# A minibinder for a winged helix-turn-helix regulator

The target was a winged helix-turn-helix transcriptional regulator from an unclassified Allokutzneria.

Target sequence: MAGDFWSGVTDAAHKLRGEWVPAVLAALADGRPHRFTELATTMRDNEKRRGGRVLHDAVLVRTLERMEINGLVARVERPGAFSRVVTYQLTDEGKSLIAALGPIGDWARRA

Starting binder sequence: MTRIERLIQDYLDLKGPNTPREVEALFHILEENEADASPEDKPAISRGYAFLEEIAANNPELREAYDRLVARRRAA

Modelled complex:
């Protein structure tokens, strides 16, 4: 029983590992599906407000793949008028992780 | 430098794409950009597809993924 708590903390830390993972969670937090280019634009706009890290598209591709493997993001492909449409959105697990981060964010902001 | 040219350079710097999934992702990014391309964007998009073809030529697993994407695009 005691090991379950620290095992869970370790698993959560692993899923959050990556320079851009919190930023992807934030950009997908509206629960809508996003095309890659839209997601990248949202993340870049958000980054302008925060301090100007540079997002490279190739890094975002790899970050999304890791988040898919970790069960946080779903990649969905559908037929489209011109070409197939690929979108990314949070899974239920991704949404639950965001909700679980609320108290952690509160803790981090304490003065 | 255009968005597509930067994307190609990013992958060159990272020595990729290295997986079928990355090939597929790059292909779909090119398709997204092609749908709204201006005349000035078209040469960069063409270079993107040429980059994928070169990557596919050098790796059989990536070639298989690339060929499926091309075949599916032609059927549409």
């Amino acid at each position: 029983m005691a090991g379950d708590f620290w095992s869970g903390v370790t698993d959560a830390a692993h899923k959050l590992r990556g320079e851009w993972v919190p930023a992807v969670l934030a950009a997908l937090a509206d629960g809508r599906p996003h095309r890659f280019t839209e997601l990248a634009t949202t993340m870049r706009d958000n980054e302008k407000r925060r301090g100007g890290r540079v997002l490279h598209d190739a890094v975002l591709v790899r970050t999304l793949e890791r988040m898919e493997i970790n069960g946080l993001v779903a990649r969905v492909e559908r037929p489209g008028a011109f070409s197939r449409v690929v979108t990314y959105q949070l899974t239920d697990e991704g949404k639950s992780l965001i909700a679980a981060l609320g108290p952690i964010g509160d803790w981090a902001r304490r003065a | 430098m255009t968005r597509i040219e930067r994307l190609i350079q990013d992958y060159l710097d990272l020595k990729g794409p290295n997986t079928p999934r990355e090939v597929e992702a790059l292909f779909h990014i090119l398709e997204e950009n092609e749908a709204d391309a201006s005349p000035e964007d078209k040469p960069a998009i063409s270079r993107g597809y040429a980059f994928l073809e070169e990557i596919a030529a050098n790796n059989p697993e990536l070639r298989e993924a690339y060929d499926r994407l091309v075949a599916r695009r032609r059927a549409a």

All the structures and binding effects described here came from computation, and none from measurement.

## Along the binder's second helix

Round 1 made two substitutions in the binder, R21L and A35L. Arg21 had formed a salt bridge with the target's Glu68 and rested against its Glu65 and Arg75, while Ala35 had touched its Phe82. The pair scored below the starting design. No reliable binding arrangement emerged, perhaps because the salt bridge was gone, though either change could have been responsible.

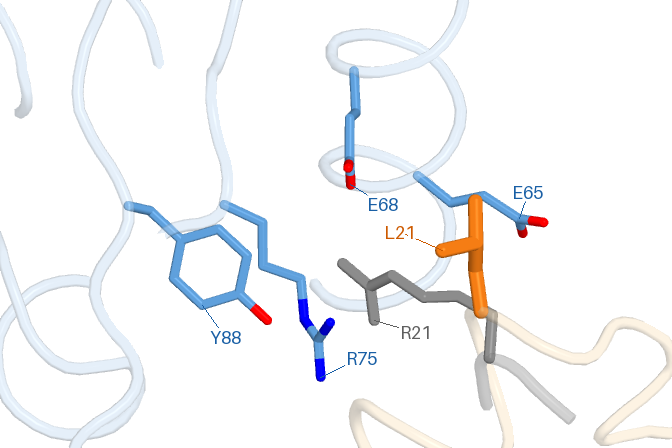
R21L beside the target's Glu65, Glu68 and Arg75, with the old side chain in gray, the new one in orange and target residues in blue. These views use one predicted model apiece and draw its polar contacts as dashes; the discussion ignores those that don't recur across predictions.

Round 2 tried A25D and H28D, where the binder had met the target's Val61 and Val86, respectively. The predicted effect was negative. The model could not place this binder with confidence, possibly because two carboxylates would be costly to shield from water against valines.

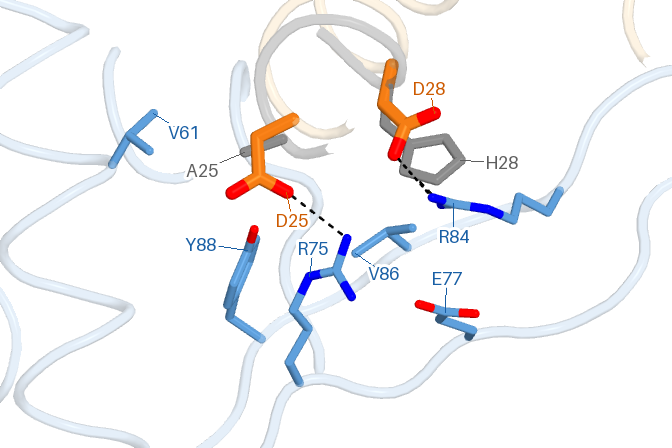
A25D and H28D near the target's Val61, Glu77 and Val86.

In round 3 came E32V. The binder's Glu32 had leaned on the target's Arg35 and hydrogen-bonded to Thr37 and to the backbone of Phe36 and Thr37. This substitution was predicted to be very harmful, and left the docking uncertain. A valine side chain cannot accept hydrogen bonds, so it probably removed an anchor.

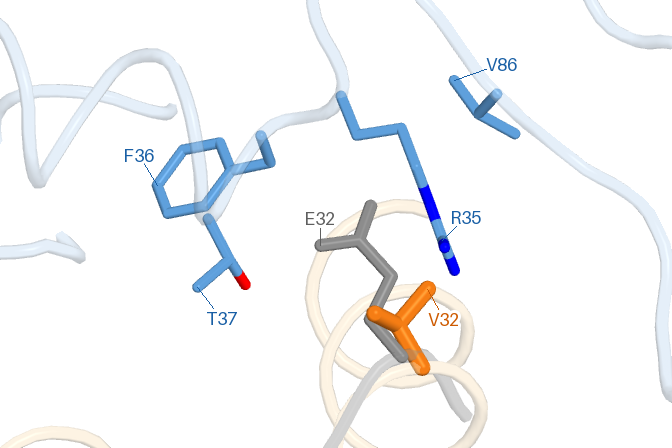
E32V, laid onto the earlier design's pose, with the target's Arg35, Phe36 and Thr37.

Round 4 applied R21D to the binder arginine that paired with the target's Glu68. The variant scored far below the starting design. It found no dependable position on the target, plausibly because a short, negative side chain both broke the salt bridge and faced Glu65 and Glu68.

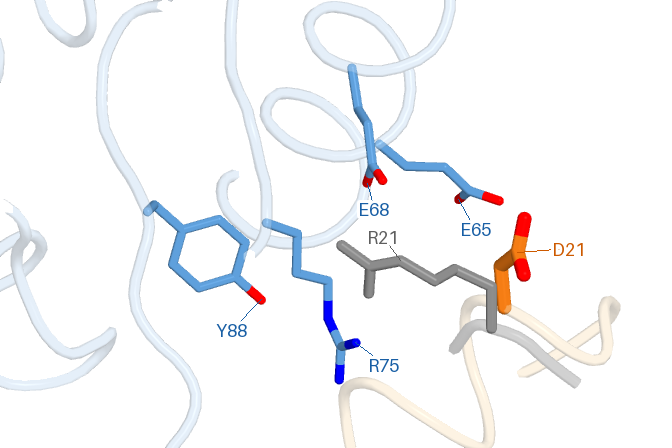
R21D with the target's Glu65, Glu68 and Arg75.

Round 5, I29V, shortened the binder side chain that lay against the target's Phe36. The predicted effect was strongly negative, and the complex could not be modelled confidently. Valine is only one carbon smaller than isoleucine, which suggests that this hydrophobic contact depended on a close fit.

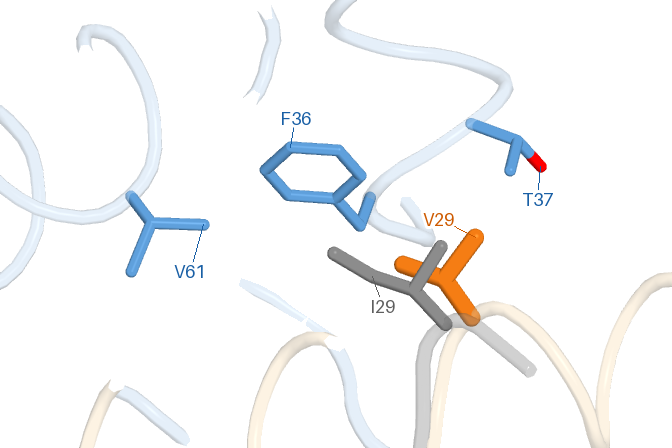
I29V with the target's Phe36, Thr37 and Val61.

## Around the target's Phe82 and Val86

Round 6 brought A35E to the end of the second helix, where alanine had touched the target's Phe82. It scored above the starting design and became the best design so far. Glu35 kept the Phe82 contact and added a salt bridge to the target's Arg35, while the binder's Arg3 gained a contact with Thr37. Glutamate seemed to suit both neighbours, offering carbons to the ring and a charge to the arginine.

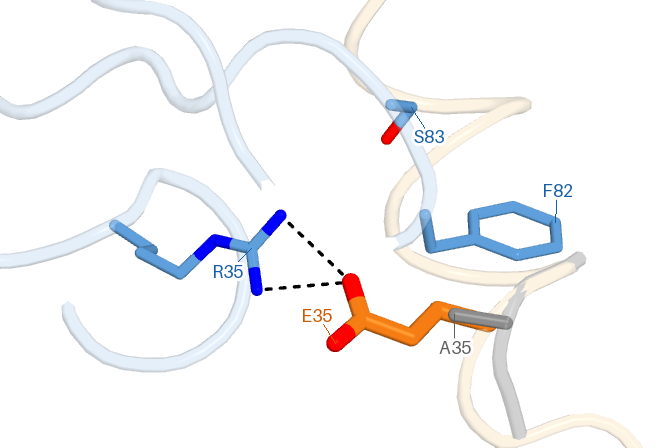
A35E with the target's Arg35, Phe82 and Ser83.

Building on that design, round 7 tested R73I in the binder's fourth helix, where arginine had only grazed the target's Phe82. The change was predicted to be harmful. Isoleucine made no lasting contact with the target, and the loss of so faint an interaction does not readily explain the result.

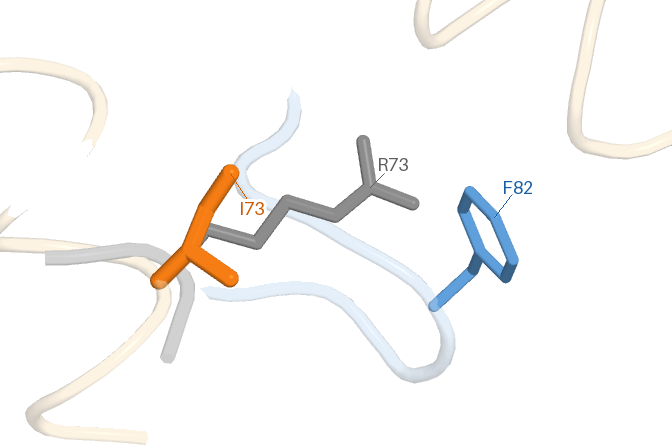
R73I with the target's Phe82.

Round 8 combined A25S and H28N, at the binder positions facing the target's Val61 and Val86. Together they were predicted to be helpful, and both were carried forward in the best design so far. Ser25 and Asn28 touched the same valines as before, so the contacts reveal little about the gain or which substitution supplied it. The contrast with the aspartates of round 2 hints that this patch accepted neutral polar groups more readily than negative charges.

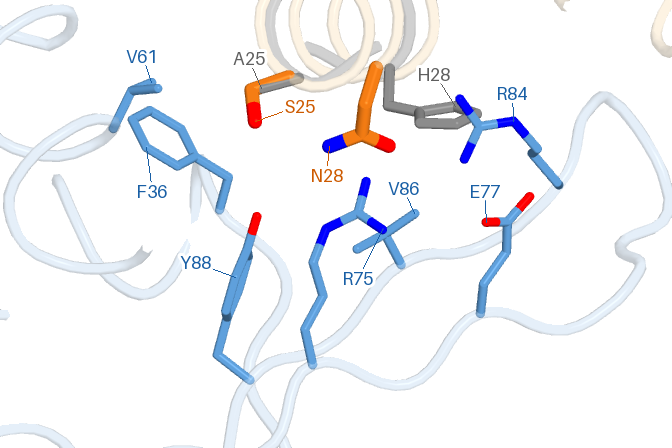
A25S and H28N near the target's Val61 and Val86.

## The target's Arg35 and the neighbouring loop

By round 9, the binder's Glu32 had a salt bridge to the target's Arg35 as well as its hydrogen bonds to Phe36 and Thr37. The substitution was E32H. It scored far below the best design so far, with no trustworthy placement of the binder. Histidine can form hydrogen bonds, but its ring probably could not reproduce the charge and geometry of a carboxylate.

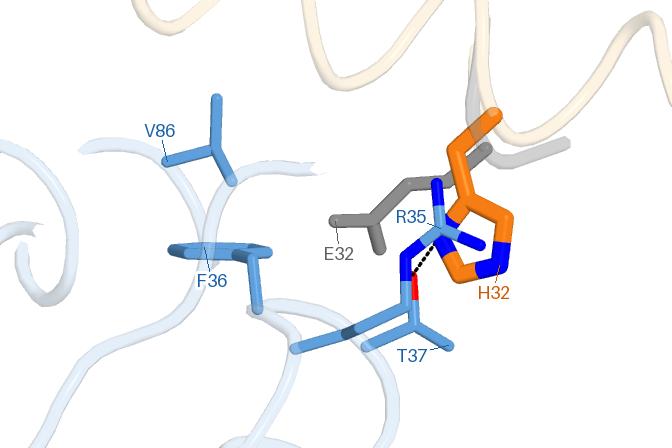
E32H with the target's Arg35, Phe36 and Thr37.

Round 10 made E34I, replacing a binder glutamate that lay against the target's Phe82. The predicted effect was large and negative. Ile34 had no steady contact with the target. The binder's Glu31 also left Ser83 and its Glu35 left Phe82, although its Glu24 gained a salt bridge to Arg75. The branched side chain may have disturbed how this end of the helix sat against the loop.

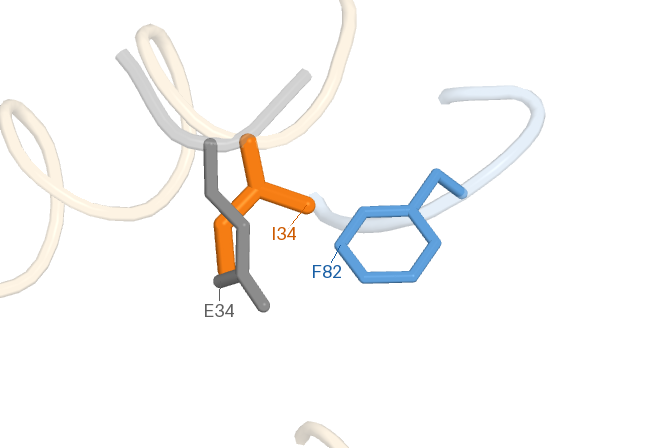
E34I with the target's Phe82.

Round 11 paired N28S with E35Q. The binder's Asn28 had touched the target's Val86, and its Glu35 had engaged Arg35 and Phe82. This combination was predicted to be very harmful. Ser28 still met Val86, but Gln35 only brushed its two partners, and the binder's Glu34 came away from Phe82. The missing charge at position 35 is a plausible cause, though neither substitution was tested alone.

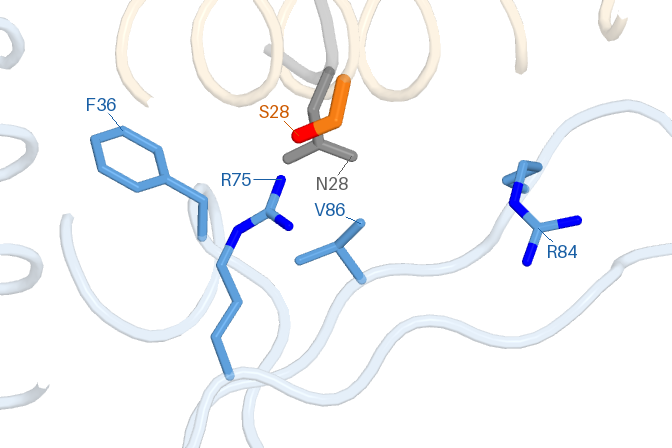
N28S with the target's Phe36, Arg75, Arg84 and Val86.

Round 12 reversed two binder charges with E32R and R73E. Glu32 had been bonded to the target's Arg35, Phe36 and Thr37, whereas Arg73 had scarcely reached Phe82. The result scored far below the best design so far. The binder docked differently, with Arg32 holding no stable contact and Glu73 near the like-charged Glu65 of the target. Losing the Glu32 anchor could account for the shift, but the two effects cannot be separated.

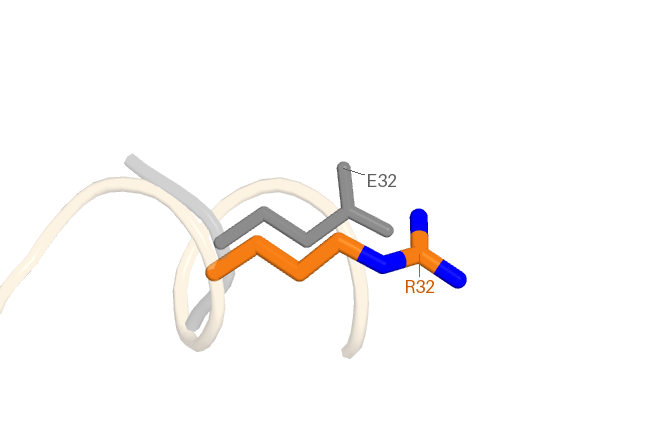
E32R, with the old binder laid onto the new pose and no target residue close enough to be drawn.

In round 13, E34L and E35L replaced two binder glutamates that touched the target's Phe82, the second also pairing with its Arg35. The predicted effect was negative. Leu34 made no persistent contact, Leu35 barely reached Arg35, and the binder's Glu31 lost Ser83. Leucines might look like natural partners for an aromatic ring, yet these apparently gave up a salt bridge without gaining any packing.

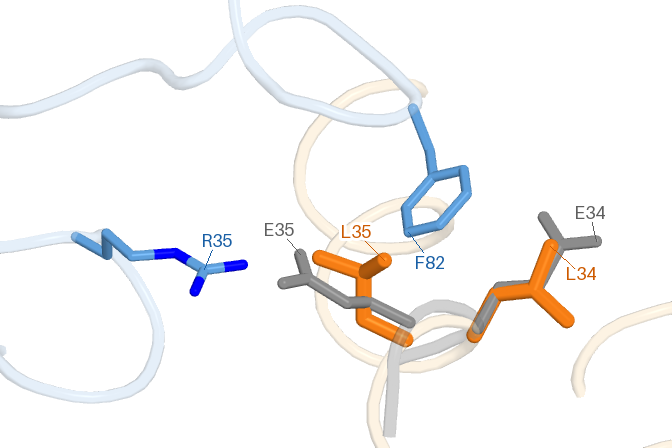
E34L and E35L with the target's Arg35 and Phe82.

Round 14 tried E35K, again at the binder glutamate that met the target's Arg35 and Phe82. It was predicted to be strongly harmful. Lys35 sat near the positive Arg35, and both it and the binder's Glu34 were out of contact with Phe82. An attraction had likely become a repulsion.

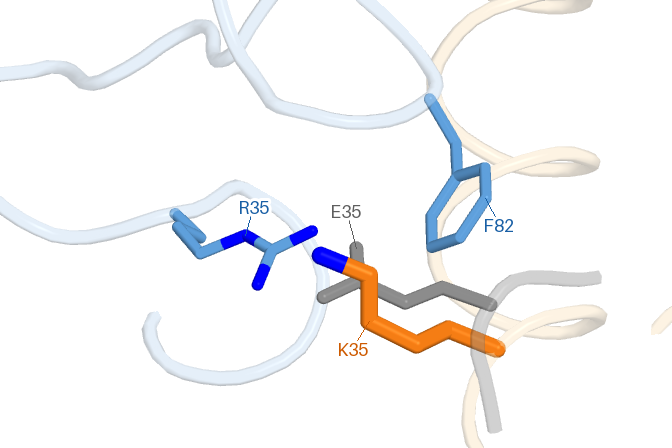
E35K with the target's Arg35 and Phe82.

## Charged patches facing the second helix

Round 15 introduced R21S, where the binder's arginine had touched the target's Glu65 and paired with Glu68, despite the nearby positive Arg75. The variant scored far below the best design so far. Ser21 hardly reached Glu65 or Arg75, the salt bridge was gone, and the binder's Glu24 now lay near the target's like-charged Glu77. Together with the leucine and aspartate variants, this suggested a need for length and positive charge.

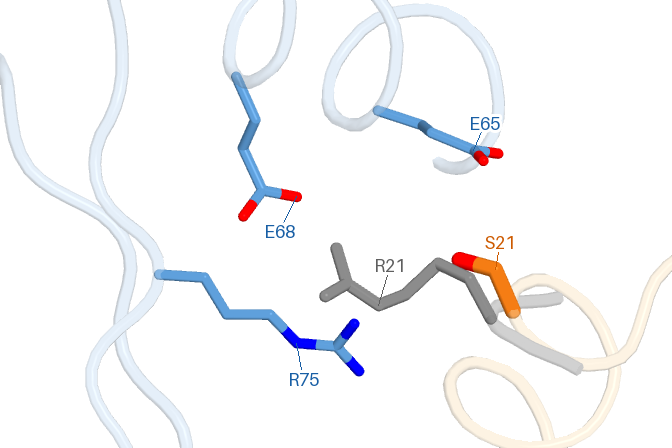
R21S with the target's Glu65, Glu68 and Arg75.

Round 16 made E35R, replacing the binder glutamate that paired with the target's Arg35 and touched Phe82. The predicted effect was negative. The new arginine hydrogen-bonded to the target's Ser83 and the backbone of Arg84, but lay close to the target's own Arg35. The binder also lost the salt bridge from Glu32 and the Phe82 contact from Glu34. The new bonds may have softened the penalty relative to lysine without cancelling it.

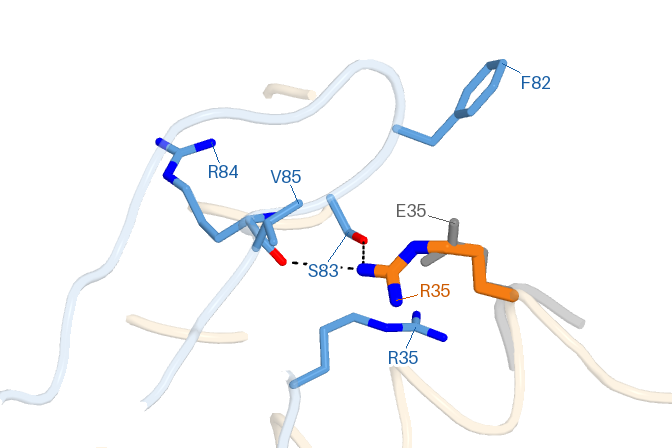
E35R with the target's Arg35, Phe82, Ser83 and Arg84.

## The binder's first helix

Round 17 tested L14E, at a binder leucine that had rested on the target's Ala58 and Arg62. It scored above the best design so far and took its place. Glu14 hydrogen-bonded to the target's His56, touched Ala58 and Val59, and made a backbone hydrogen bond to Arg62. Meanwhile, the binder's Leu7 lost its contact with Ala58, and its Asp10 lost a hydrogen bond to His56. Glutamate's ability to combine packing with polar bonding presumably outweighed those losses.

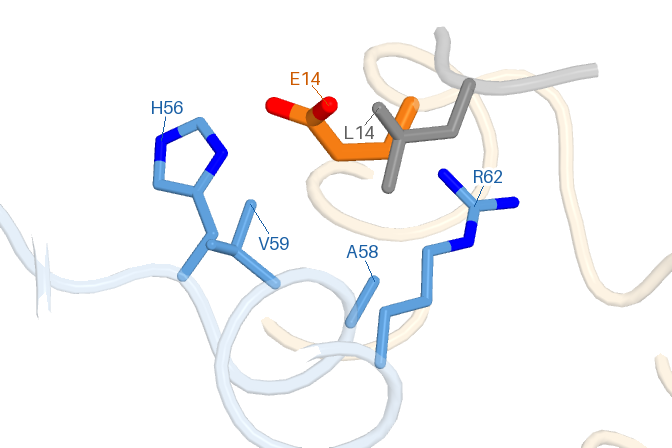
L14E with the target's His56, Ala58, Val59 and Arg62.

## Glu32 and other positions on the second helix

Round 18 added E31K and E32Q to that design. The binder's Glu31 had touched the target's Ser83, and its Glu32 had bonded to Arg35, Phe36 and Thr37. The pair was predicted to be very harmful, and no convincing complex formed. Glutamine has glutamate's shape without its charge, so the lost salt bridge may have mattered, though the lysine could also have contributed.

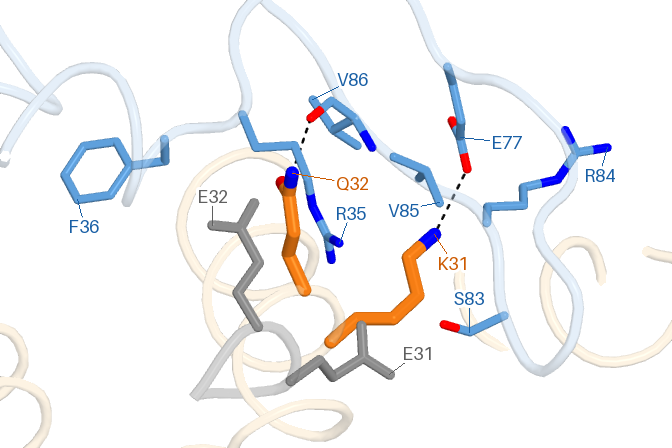
E31K and E32Q near the target's Arg35, Phe36 and Ser83.

Round 19 combined R21S and E32Q, altering the binder residues that formed salt bridges with the target's Glu68 and Arg35. This variant scored far below the best design so far, and its placement was unresolved. R21S had already carried a heavy predicted penalty alone, so the result says little about glutamine itself.

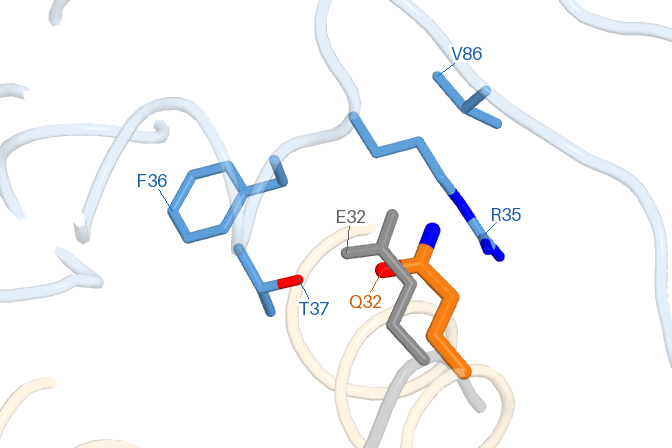
E32Q, laid onto the earlier design's pose, with the target's Arg35, Phe36 and Thr37.

## What the predictions favored

The best design overall came from round 17 and carried L14E, A25S, H28N and A35E. It scored far above the starting design, with a confidently predicted interface.

Final binder sequence: MTRIERLIQDYLDEKGPNTPREVESLFNILEENEEDASPEDKPAISRGYAFLEEIAANNPELREAYDRLVARRRAA

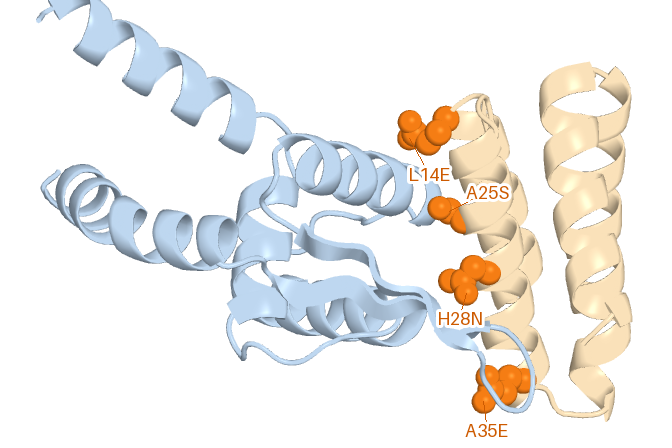
The final complex, with the target in pale blue, the binder in pale orange and the side chains that differ from the start as orange spheres.

The predictions favored a binder whose second helix carried most of the interface. Position 32 needed glutamate, whose carboxylate met the target's Arg35 and the hydrogen-bond donors of Phe36 and Thr37. A second glutamate at 35 shared that arginine and, along with the binder's Glu34, touched Phe82. Position 21 called for a long, positive arginine reaching the target's Glu68, and position 29 for the full bulk of isoleucine against Phe36.

Serine at 25 and asparagine at 28 were favored as a pair opposite the target's valines. On the first helix, glutamate at 14 was preferred to leucine beside the target's His56 and Arg62. Arginine was best retained at 73, for reasons the contacts left unclear.

The changes to avoid, by these predictions, were replacing Arg21 or Glu32, trimming Ile29, placing aspartates at both 25 and 28, putting a positive charge at 35, and trading the glutamates beside the target's Phe82 for hydrophobic side chains.